# Recognizing an arginine-rich strand: a nanobody against acylphosphatase

An exposed β-strand offers a partner a row of backbone hydrogen bonds, but the partner must also accommodate the side chains around it. At this site on a bacterial acylphosphatase, many of those side chains were arginines, each with a flat, charged tip on a flexible hydrocarbon stem, and glutamates lay close by. The problem for a nanobody was to fit a surface that mixed both charges with nonpolar patches.

The target sequence was: MNARAVREYALIEGEVQGVGFRWFVRSCALRFSLTGWVRNRCDGAVELEAQGEPAALEAFFELVREGPRFAEVRSLTRRRVGIESGYHFEIVF

The starting nanobody sequence was: QVQLVESGGGLVQAGGSLRLSCAASGSSVSDMAMGWYRQAPGKQRELVAAIFFGGGTRYADSVKGRFTISRGNAKNTVYLQMNSLSVEDTAVYYCAAAEFFTLITGRLKRPWPYWGQGTQVTVSS

The predicted pose of the binder on its target:
């Protein structure tokens, strides 16, 4: 069986802190069996890395673009990054 | 430095098909967002199709259902299959690439750092 995992870094800008965004992201990542992390940046953005099956990542990012209630995602930037080992999707403080 | 070379343009009758190719060097097409743009005489350059890292695609409304963008990783090439061509599709077609992409309010925004020199497509009635 060929597991084709890809990993992406994403930067999310807008009204995205203080609105439950990181917990929303983790919930979505678990639904799609993704590993990685999410954290708030000091400049008000949220950033993440997510790894998993390519179709799952696309579905994940569609939900991230919508965001949770009260969030406003104005900008979503995505970049391919190298694969890393790991079994969890963590909120990093 | 990434370089892009388009090919496959030419003269075709309305209703016909063409397949454009964009051969990349300097980076893998799987590590870049890739796009096709076109510019008709006297008009602004417009996005036709884009393909992203995971294979997600976007199309201009005017070509949806007729054009298909795809990636050939073995040949490090991106293709644009153009079917059901009409005279309104006549333009110079450009390939573009970037290592990252940004969506602003859901719309693709980005000055693309890498461009090909273009290939002419002419559709006759």
């Amino acid at each position: 069986m060929n597991a084709r995992a890809v990993r992406e870094y994403a930067l999310i800008e807008g009204e995205v802190q203080g609105v439950g965004f990181r917990w929303f992201v983790r919930s979505c990542a678990l639904r799609f069996s993704l590993t990685g992390w999410v954290r708030n940046r000091c400049d008000g953005a949220v950033e993440l890395e997510a790894q998993g099956e390519p179709a799952a990542l696309e579905a994940f990012f569609e939900l991230v673009r919508e965001g949770p209630r009260f969030a406003e995602v104005r900008s979503l930037t995505r970049r391919r990054v190298g694969i890393e080992s790991g079994y969890h999707f963590e909120i990093v403080f | 430095q990434v370089q892009l070379v388009e090919s496959g343009g030419g003269l075709v009758q309305a209703g016909g098909s063409l397949r454009l190719s964009c051969a990349a060097s300097g980076s893998s097409v799987s590590d870049m967002a890739m796009g096709w743009y076109r510019q008709a005489p006297g008009k602004q350059r417009e996005l036709v199709a884009a393909i992203f890292f995971g294979g997600g695609t976007r199309y201009a409304d005017s070509v949806k259902g007729r054009f298909t963008i795809s990636r050939g990783n073995a040949k490090n090439t991106v293709y644009l299959q153009m079917n059901s061509l009409s005279v309104e599709d006549t333009a110079v077609y450009y390939c573009a690439a970037a290592e990252f992409f940004t969506l602003i309010t859901g719309r693709l925004k980005r000055p693309w750092p890498y461009w090909g020199q273009g290939t002419q497509v002419t559709v006759s009635s």

All structures and binding changes described here were computed, not measured. Residues are numbered sequentially along each chain, without an antibody numbering scheme.

In the starting model, the binder's CDR3 loop ran along the strand, with Phe101, Leu103 and Thr105 forming backbone hydrogen bonds to target Arg78, Leu76 and Arg74, respectively. Binder Phe53 in CDR2 lay against target Glu8 and Arg78 through Arg80, while Ser30 and Asp31 in CDR1 engaged target Arg80. Each round applied an edit to the baseline, meaning the best design up to that point.

## Round 1: Thr102 to Pro

With Thr102 to Pro applied in CDR3, predicted binding to the target was reduced. The threonine had formed a hydrogen bond with target Thr77, whereas the variant could not be placed reliably. Proline lacks both a hydroxyl and a backbone NH, and its ring probably suited this extended segment poorly. Thr102 stayed.

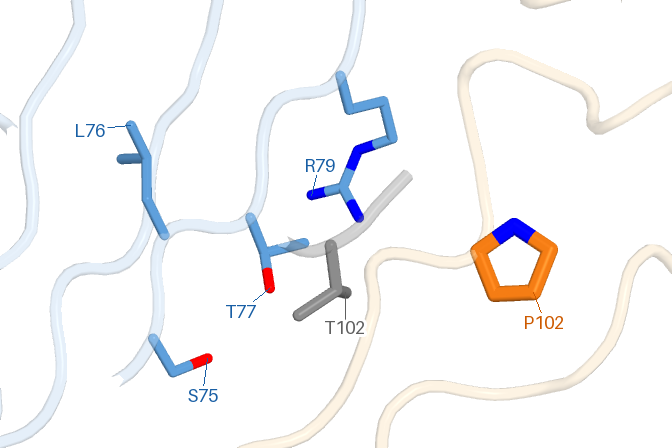
Binder Thr102 (gray) to Pro (orange), overlaid on the earlier pose, with target Ser75, Leu76, Thr77 and Arg79 in blue. Dashes in these pictures mark polar contacts in a single prediction; some don't hold up in repeat predictions, and the text doesn't count them.

## Round 2: Gly54 to Ala

In the Gly54 to Ala variant, modelled recognition of the target was better. This CDR2 glycine had only grazed Pro54 and Glu58 on the target helix, and alanine settled against both. Its methyl group seemed to fill a small gap. The variant became the baseline.

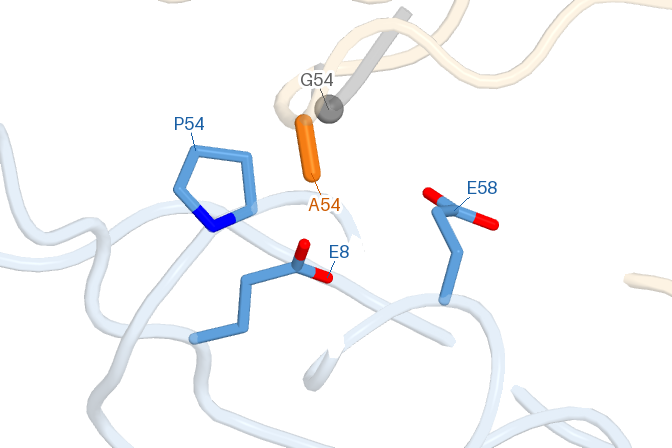
Binder Gly54 to Ala, with target Glu8, Pro54 and Glu58.

## Round 3: Gly56 to Arg

When Gly56 to Arg was tried in CDR2, the baseline remained by far the better predicted binder. The glycine had brushed target Glu58, so a salt bridge might have seemed possible, but no dependable arrangement emerged. A long cation may have been crowded there, or repelled by target Arg65 and Arg78.

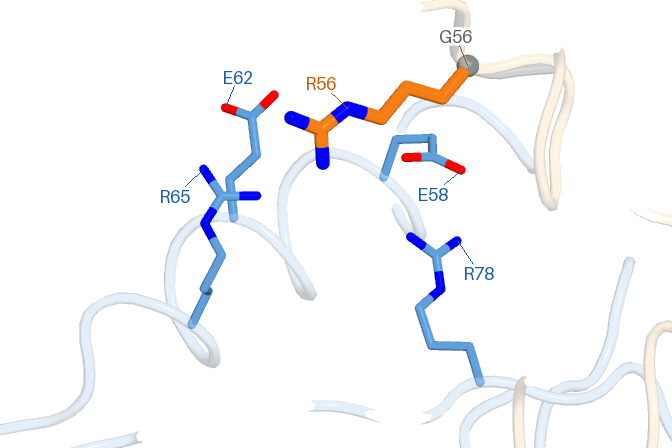
Binder Gly56 to Arg, overlaid on the earlier pose, with target Glu58, Glu62, Arg65 and Arg78.

## Round 4: Phe101 to Tyr

By prediction, Phe101 to Tyr left the nanobody binding far less tightly. This CDR3 residue had both paired with the backbone of target Arg78 and rested against that residue. With tyrosine, the binding geometry became uncertain. The added hydroxyl may have lacked room or a polar partner, and the edit was dropped.

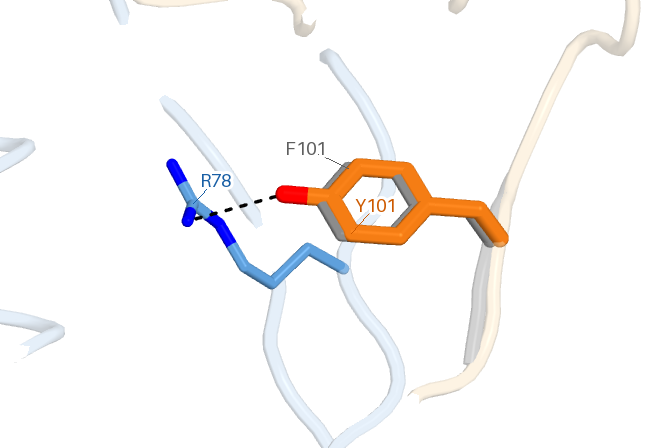
Binder Phe101 to Tyr, beside target Arg78.

## Round 5: Ala54 to Ser

With Ala54 to Ser applied, computed binding was reduced. Alanine had fitted against target Pro54 and Glu58, while the serine's contacts could not be established. The niche apparently preferred a plain methyl group to a hydroxyl, which is costly to remove from water. Ala54 was retained.

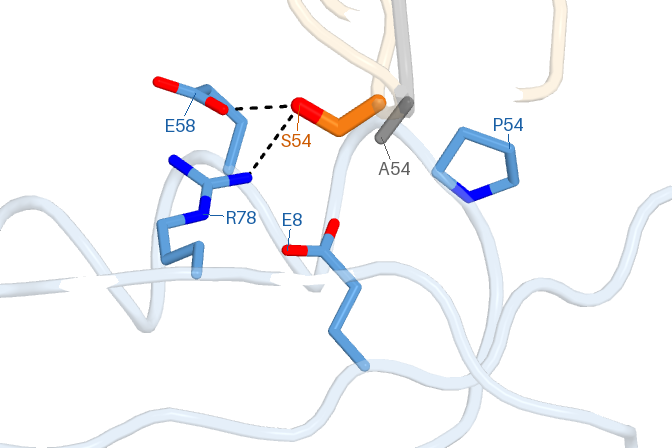
Binder Ala54 to Ser, with target Glu8, Pro54, Glu58 and Arg78.

## Round 6: Phe53 to Asp

In the Phe53 to Asp variant, predicted recognition was far poorer. The ring had covered target Glu8, Arg78, Arg79 and Arg80, and the model found no convincing placement without it. Although aspartate complemented the arginines in charge, it probably offered too little surface and may have repelled target Glu8. The baseline stood.

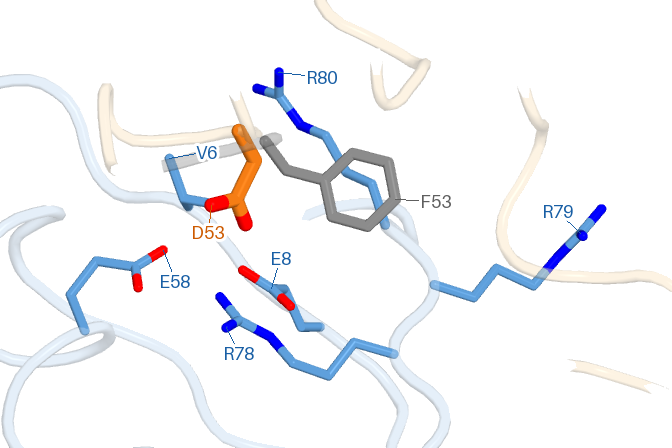
Binder Phe53 to Asp, overlaid on the earlier pose, with target Glu8, Arg78, Arg79 and Arg80 among the residues drawn.

## Round 7: Gly106 to Asn

Once Gly106 to Asn was made in CDR3, the baseline was much the better binder in the model. Glycine had made only glancing contact with target Arg65, and the variant's position was unresolved. The loop may have needed either the clearance or the unusual backbone angles that glycine allows.

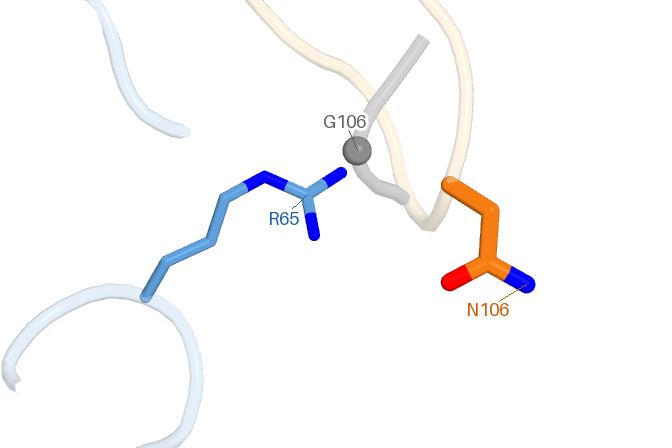
Binder Gly106 to Asn, beside target Arg65.

## Round 8: Phe100 to Arg

Phe100 to Arg was predicted to leave the nanobody binding far less tightly. The CDR3 phenylalanine had leaned on target Thr77 and Arg79, and no trustworthy contacts could be assigned to its replacement. Exchanging a neutral ring for a cation beside an arginine plausibly turned useful packing into repulsion. Phe100 was kept.

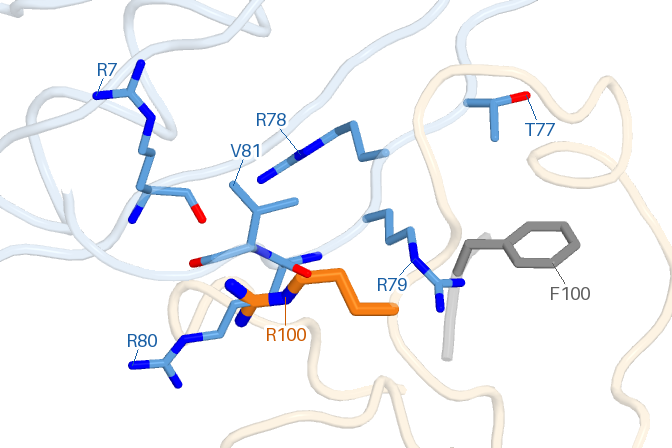
Binder Phe100 to Arg, overlaid on the earlier pose, with target Arg7 and Thr77 through Val81.

## Round 9: Leu103 to Tyr

With Leu103 to Tyr applied in CDR3, expected binding was greatly reduced. Leucine had shared a backbone hydrogen bond with target Leu76, but the variant had no well-defined fit. Tyrosine could in principle make the same bond, which suggested that its larger, more polar side chain was the obstacle. The edit was set aside.

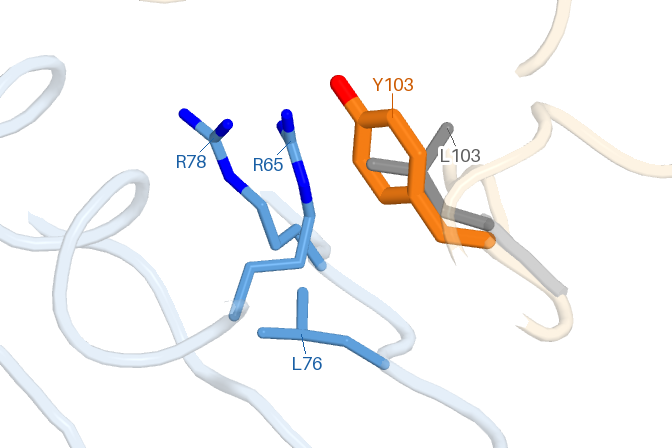
Binder Leu103 to Tyr, with target Arg65, Leu76 and Arg78.

## Round 10: Leu103 to Asn

In the Leu103 to Asn variant, computed recognition was far poorer. The pairing with target Leu76 could no longer be modelled with confidence. Because asparagine is close to leucine in size, bulk alone seemed unlikely to explain both losses at this position, and nonpolar character probably mattered. Leucine remained.

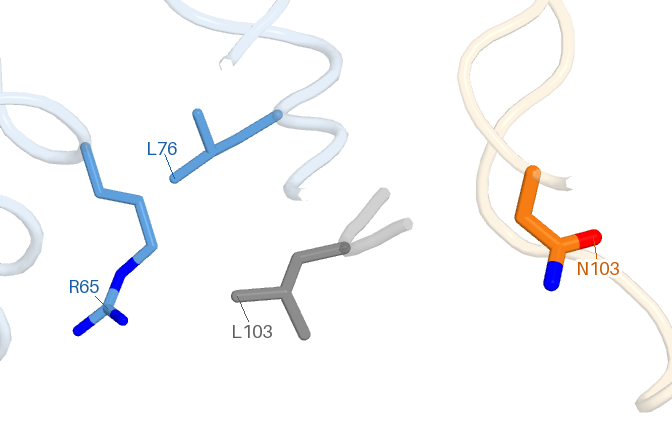
Binder Leu103 to Asn, overlaid on the earlier pose, with target Arg65 and Leu76.

## Round 11: Phe101 to Met

When Phe101 to Met was tried, the baseline was by a wide margin the better predicted binder. Phenylalanine's close contact with target Arg78 gave way to an uncertain interface. Methionine is nonpolar but flexible and has no flat face. Together with the tyrosine result, this suggested a preference for an unsubstituted aromatic ring.

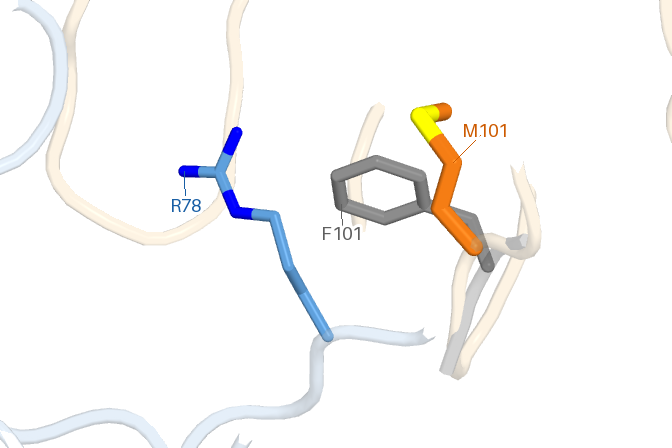
Binder Phe101 to Met, beside target Arg78.

## Round 12: Leu103 to Gln

In the model, Leu103 to Gln left the nanobody binding much less tightly. Where leucine had paired with target Leu76, the longer amide gave no more reliable a fit than asparagine had. All three replacements were consistent with a need for a compact aliphatic side chain, and the baseline was unchanged.

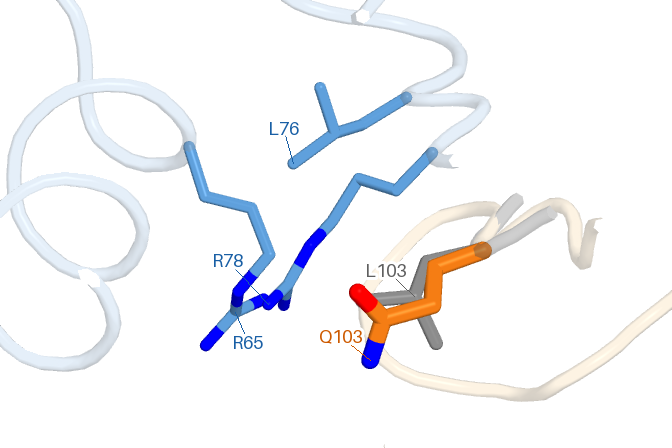
Binder Leu103 to Gln, with target Arg65, Leu76 and Arg78.

## Round 13: Met32 to Tyr

With Met32 to Tyr applied in CDR1, predicted binding was enhanced. Neither residue touched the target consistently, so the contacts did not explain the gain. Tyrosine may have steadied the loop that presented binder Ser30 and Asp31 to target Arg80. The edit joined Ala54 in the baseline.

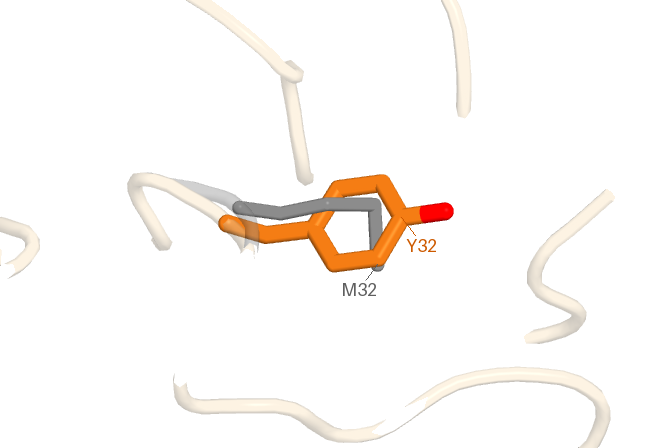
Binder Met32 to Tyr, with no target residue near enough to draw.

## Round 14: Ala33 to Val

In the Ala33 to Val variant, modelled recognition was poorer. This CDR1 position had no lasting contact with the target before or after the edit. The cause may have been indirect, with the branched valine crowding the nanobody's own loops. Ala33 stayed.

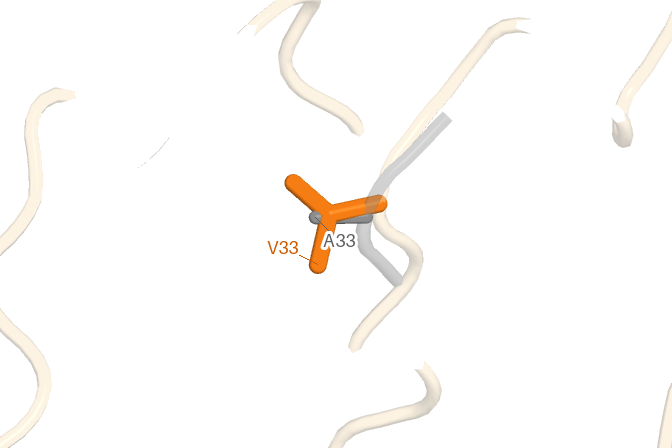
Binder Ala33 to Val, with no target residue in close range.

## Round 15: Thr105 to Gly

Once Thr105 to Gly was made in CDR3, the baseline was outperformed in predicted binding. Threonine's backbone hydrogen bond with target Arg74 dwindled to a light touch, so the contacts alone did not account for the result. Glycine may have let the loop turn away from the strand with less strain. The edit was carried forward.

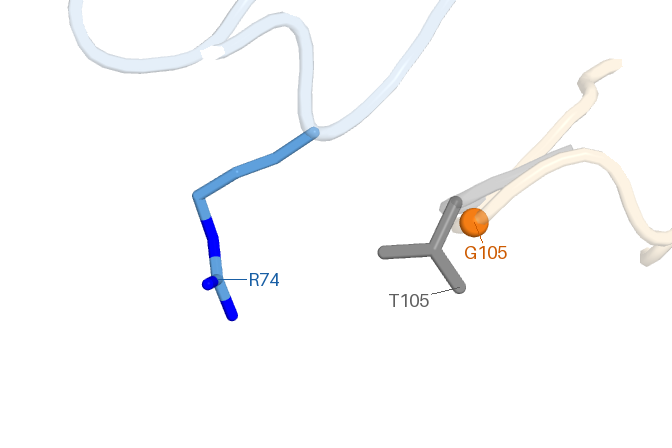
Binder Thr105 to Gly, beside target Arg74.

## Round 16: Arg110 to Ala

Arg110 to Ala was computed to leave the nanobody binding more tightly. Neither residue at this CDR3 position held a persistent target contact, but elsewhere binder Thr102 gained packing against target Thr77, and binder Leu103 against target Arg65. Removing the arginine may have let the loop settle closer, or eased repulsion from the arginine-rich site. This variant became the baseline.

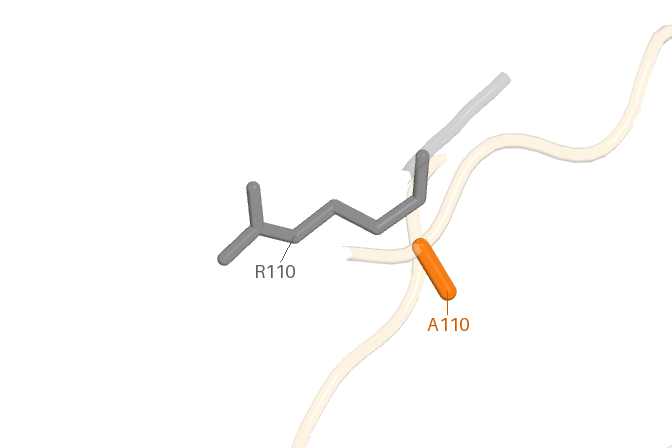
Binder Arg110 to Ala, with no target residue close enough to appear.

## Round 17: Phe53 to Glu

With Phe53 to Glu applied, predicted binding was reduced. Glutamate still lay against target Arg80 but lost the ring's contacts with target Glu8, Arg78 and Arg79. As with aspartate, negative charge apparently could not replace a broad aromatic surface. Phe53 was retained.

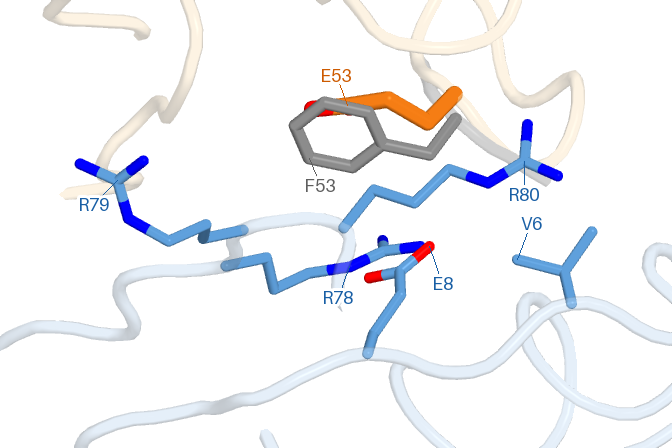
Binder Phe53 to Glu, with target Val6, Glu8, Arg78, Arg79 and Arg80.

## Round 18: Arg58 to Lys

In the Arg58 to Lys variant, predicted recognition was essentially intact. The CDR2 arginine had sat near the like charge of target Arg65, whereas lysine made no regular contact with the target. Any repulsion relieved was presumably minor, and the baseline kept Arg58.

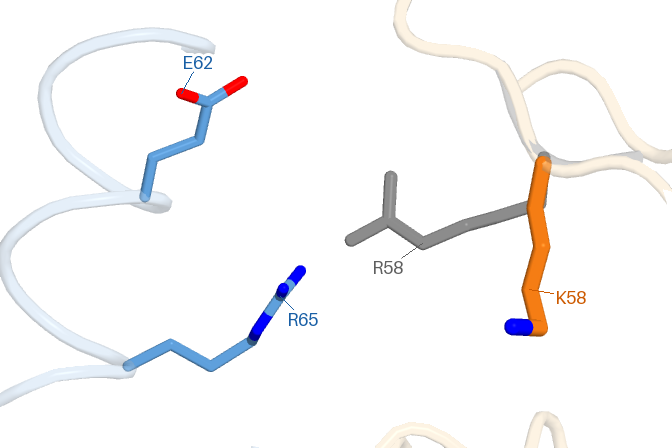
Binder Arg58 to Lys, with target Glu62 and Arg65.

## The resulting design

The best design of the series combined Gly54 to Ala, Met32 to Tyr, Thr105 to Gly and Arg110 to Ala. It ranked far above the start in predicted binding, and its interface was modelled with confidence.

Its sequence was: QVQLVESGGGLVQAGGSLRLSCAASGSSVSDYAMGWYRQAPGKQRELVAAIFFAGGTRYADSVKGRFTISRGNAKNTVYLQMNSLSVEDTAVYYCAAAEFFTLIGGRLKAPWPYWGQGTQVTVSS

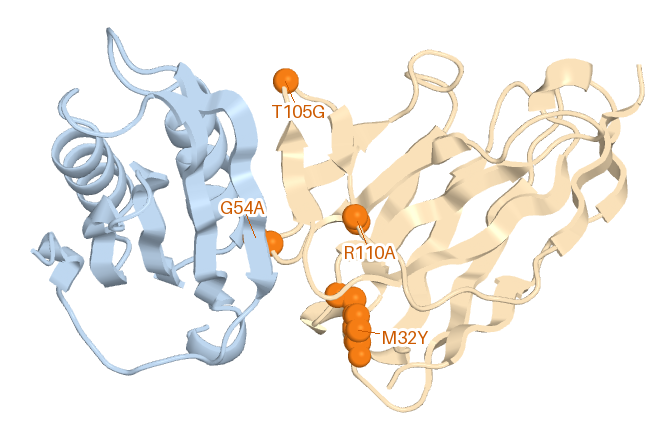
The final complex, with the target in pale blue, the binder in pale orange and the side chains that differ from the start as orange spheres.

## What the site asked of a binder

The predictions favored a CDR3 that paired with the target strand, through binder Phe101 to target Arg78 and binder Leu103 to target Leu76. Between them, a threonine at binder position 102 supplied a hydrogen bond and packing to target Thr77.

Nonpolar side chains met much of the arginine surface: binder Phe53 across target Arg78 through Arg80, Phe100 on Arg79, Phe101 on Arg78 and Leu103 on Arg65. Binder Ser30 and Asp31 added hydrogen bonding and a salt bridge to target Arg80, although neither was varied.

Near the target helix, the models preferred small residues. Binder Ala54 nestled against target Pro54, Leu57 and Glu58, the backbone of binder Gly56 bonded to target Glu58, and glycine was preferred to asparagine at binder position 106. Binder Tyr32, Gly105 and Ala110 were also favored, probably through indirect effects.

The predictions argued against acids at binder position 53, arginine at 56 or 100, proline at 102, serine at 54 and valine at 33. They also disfavored polar or bulkier replacements for Leu103, and even conservative ones for Phe101. On this highly charged surface, close nonpolar fit appeared to count for more than adding an opposite charge.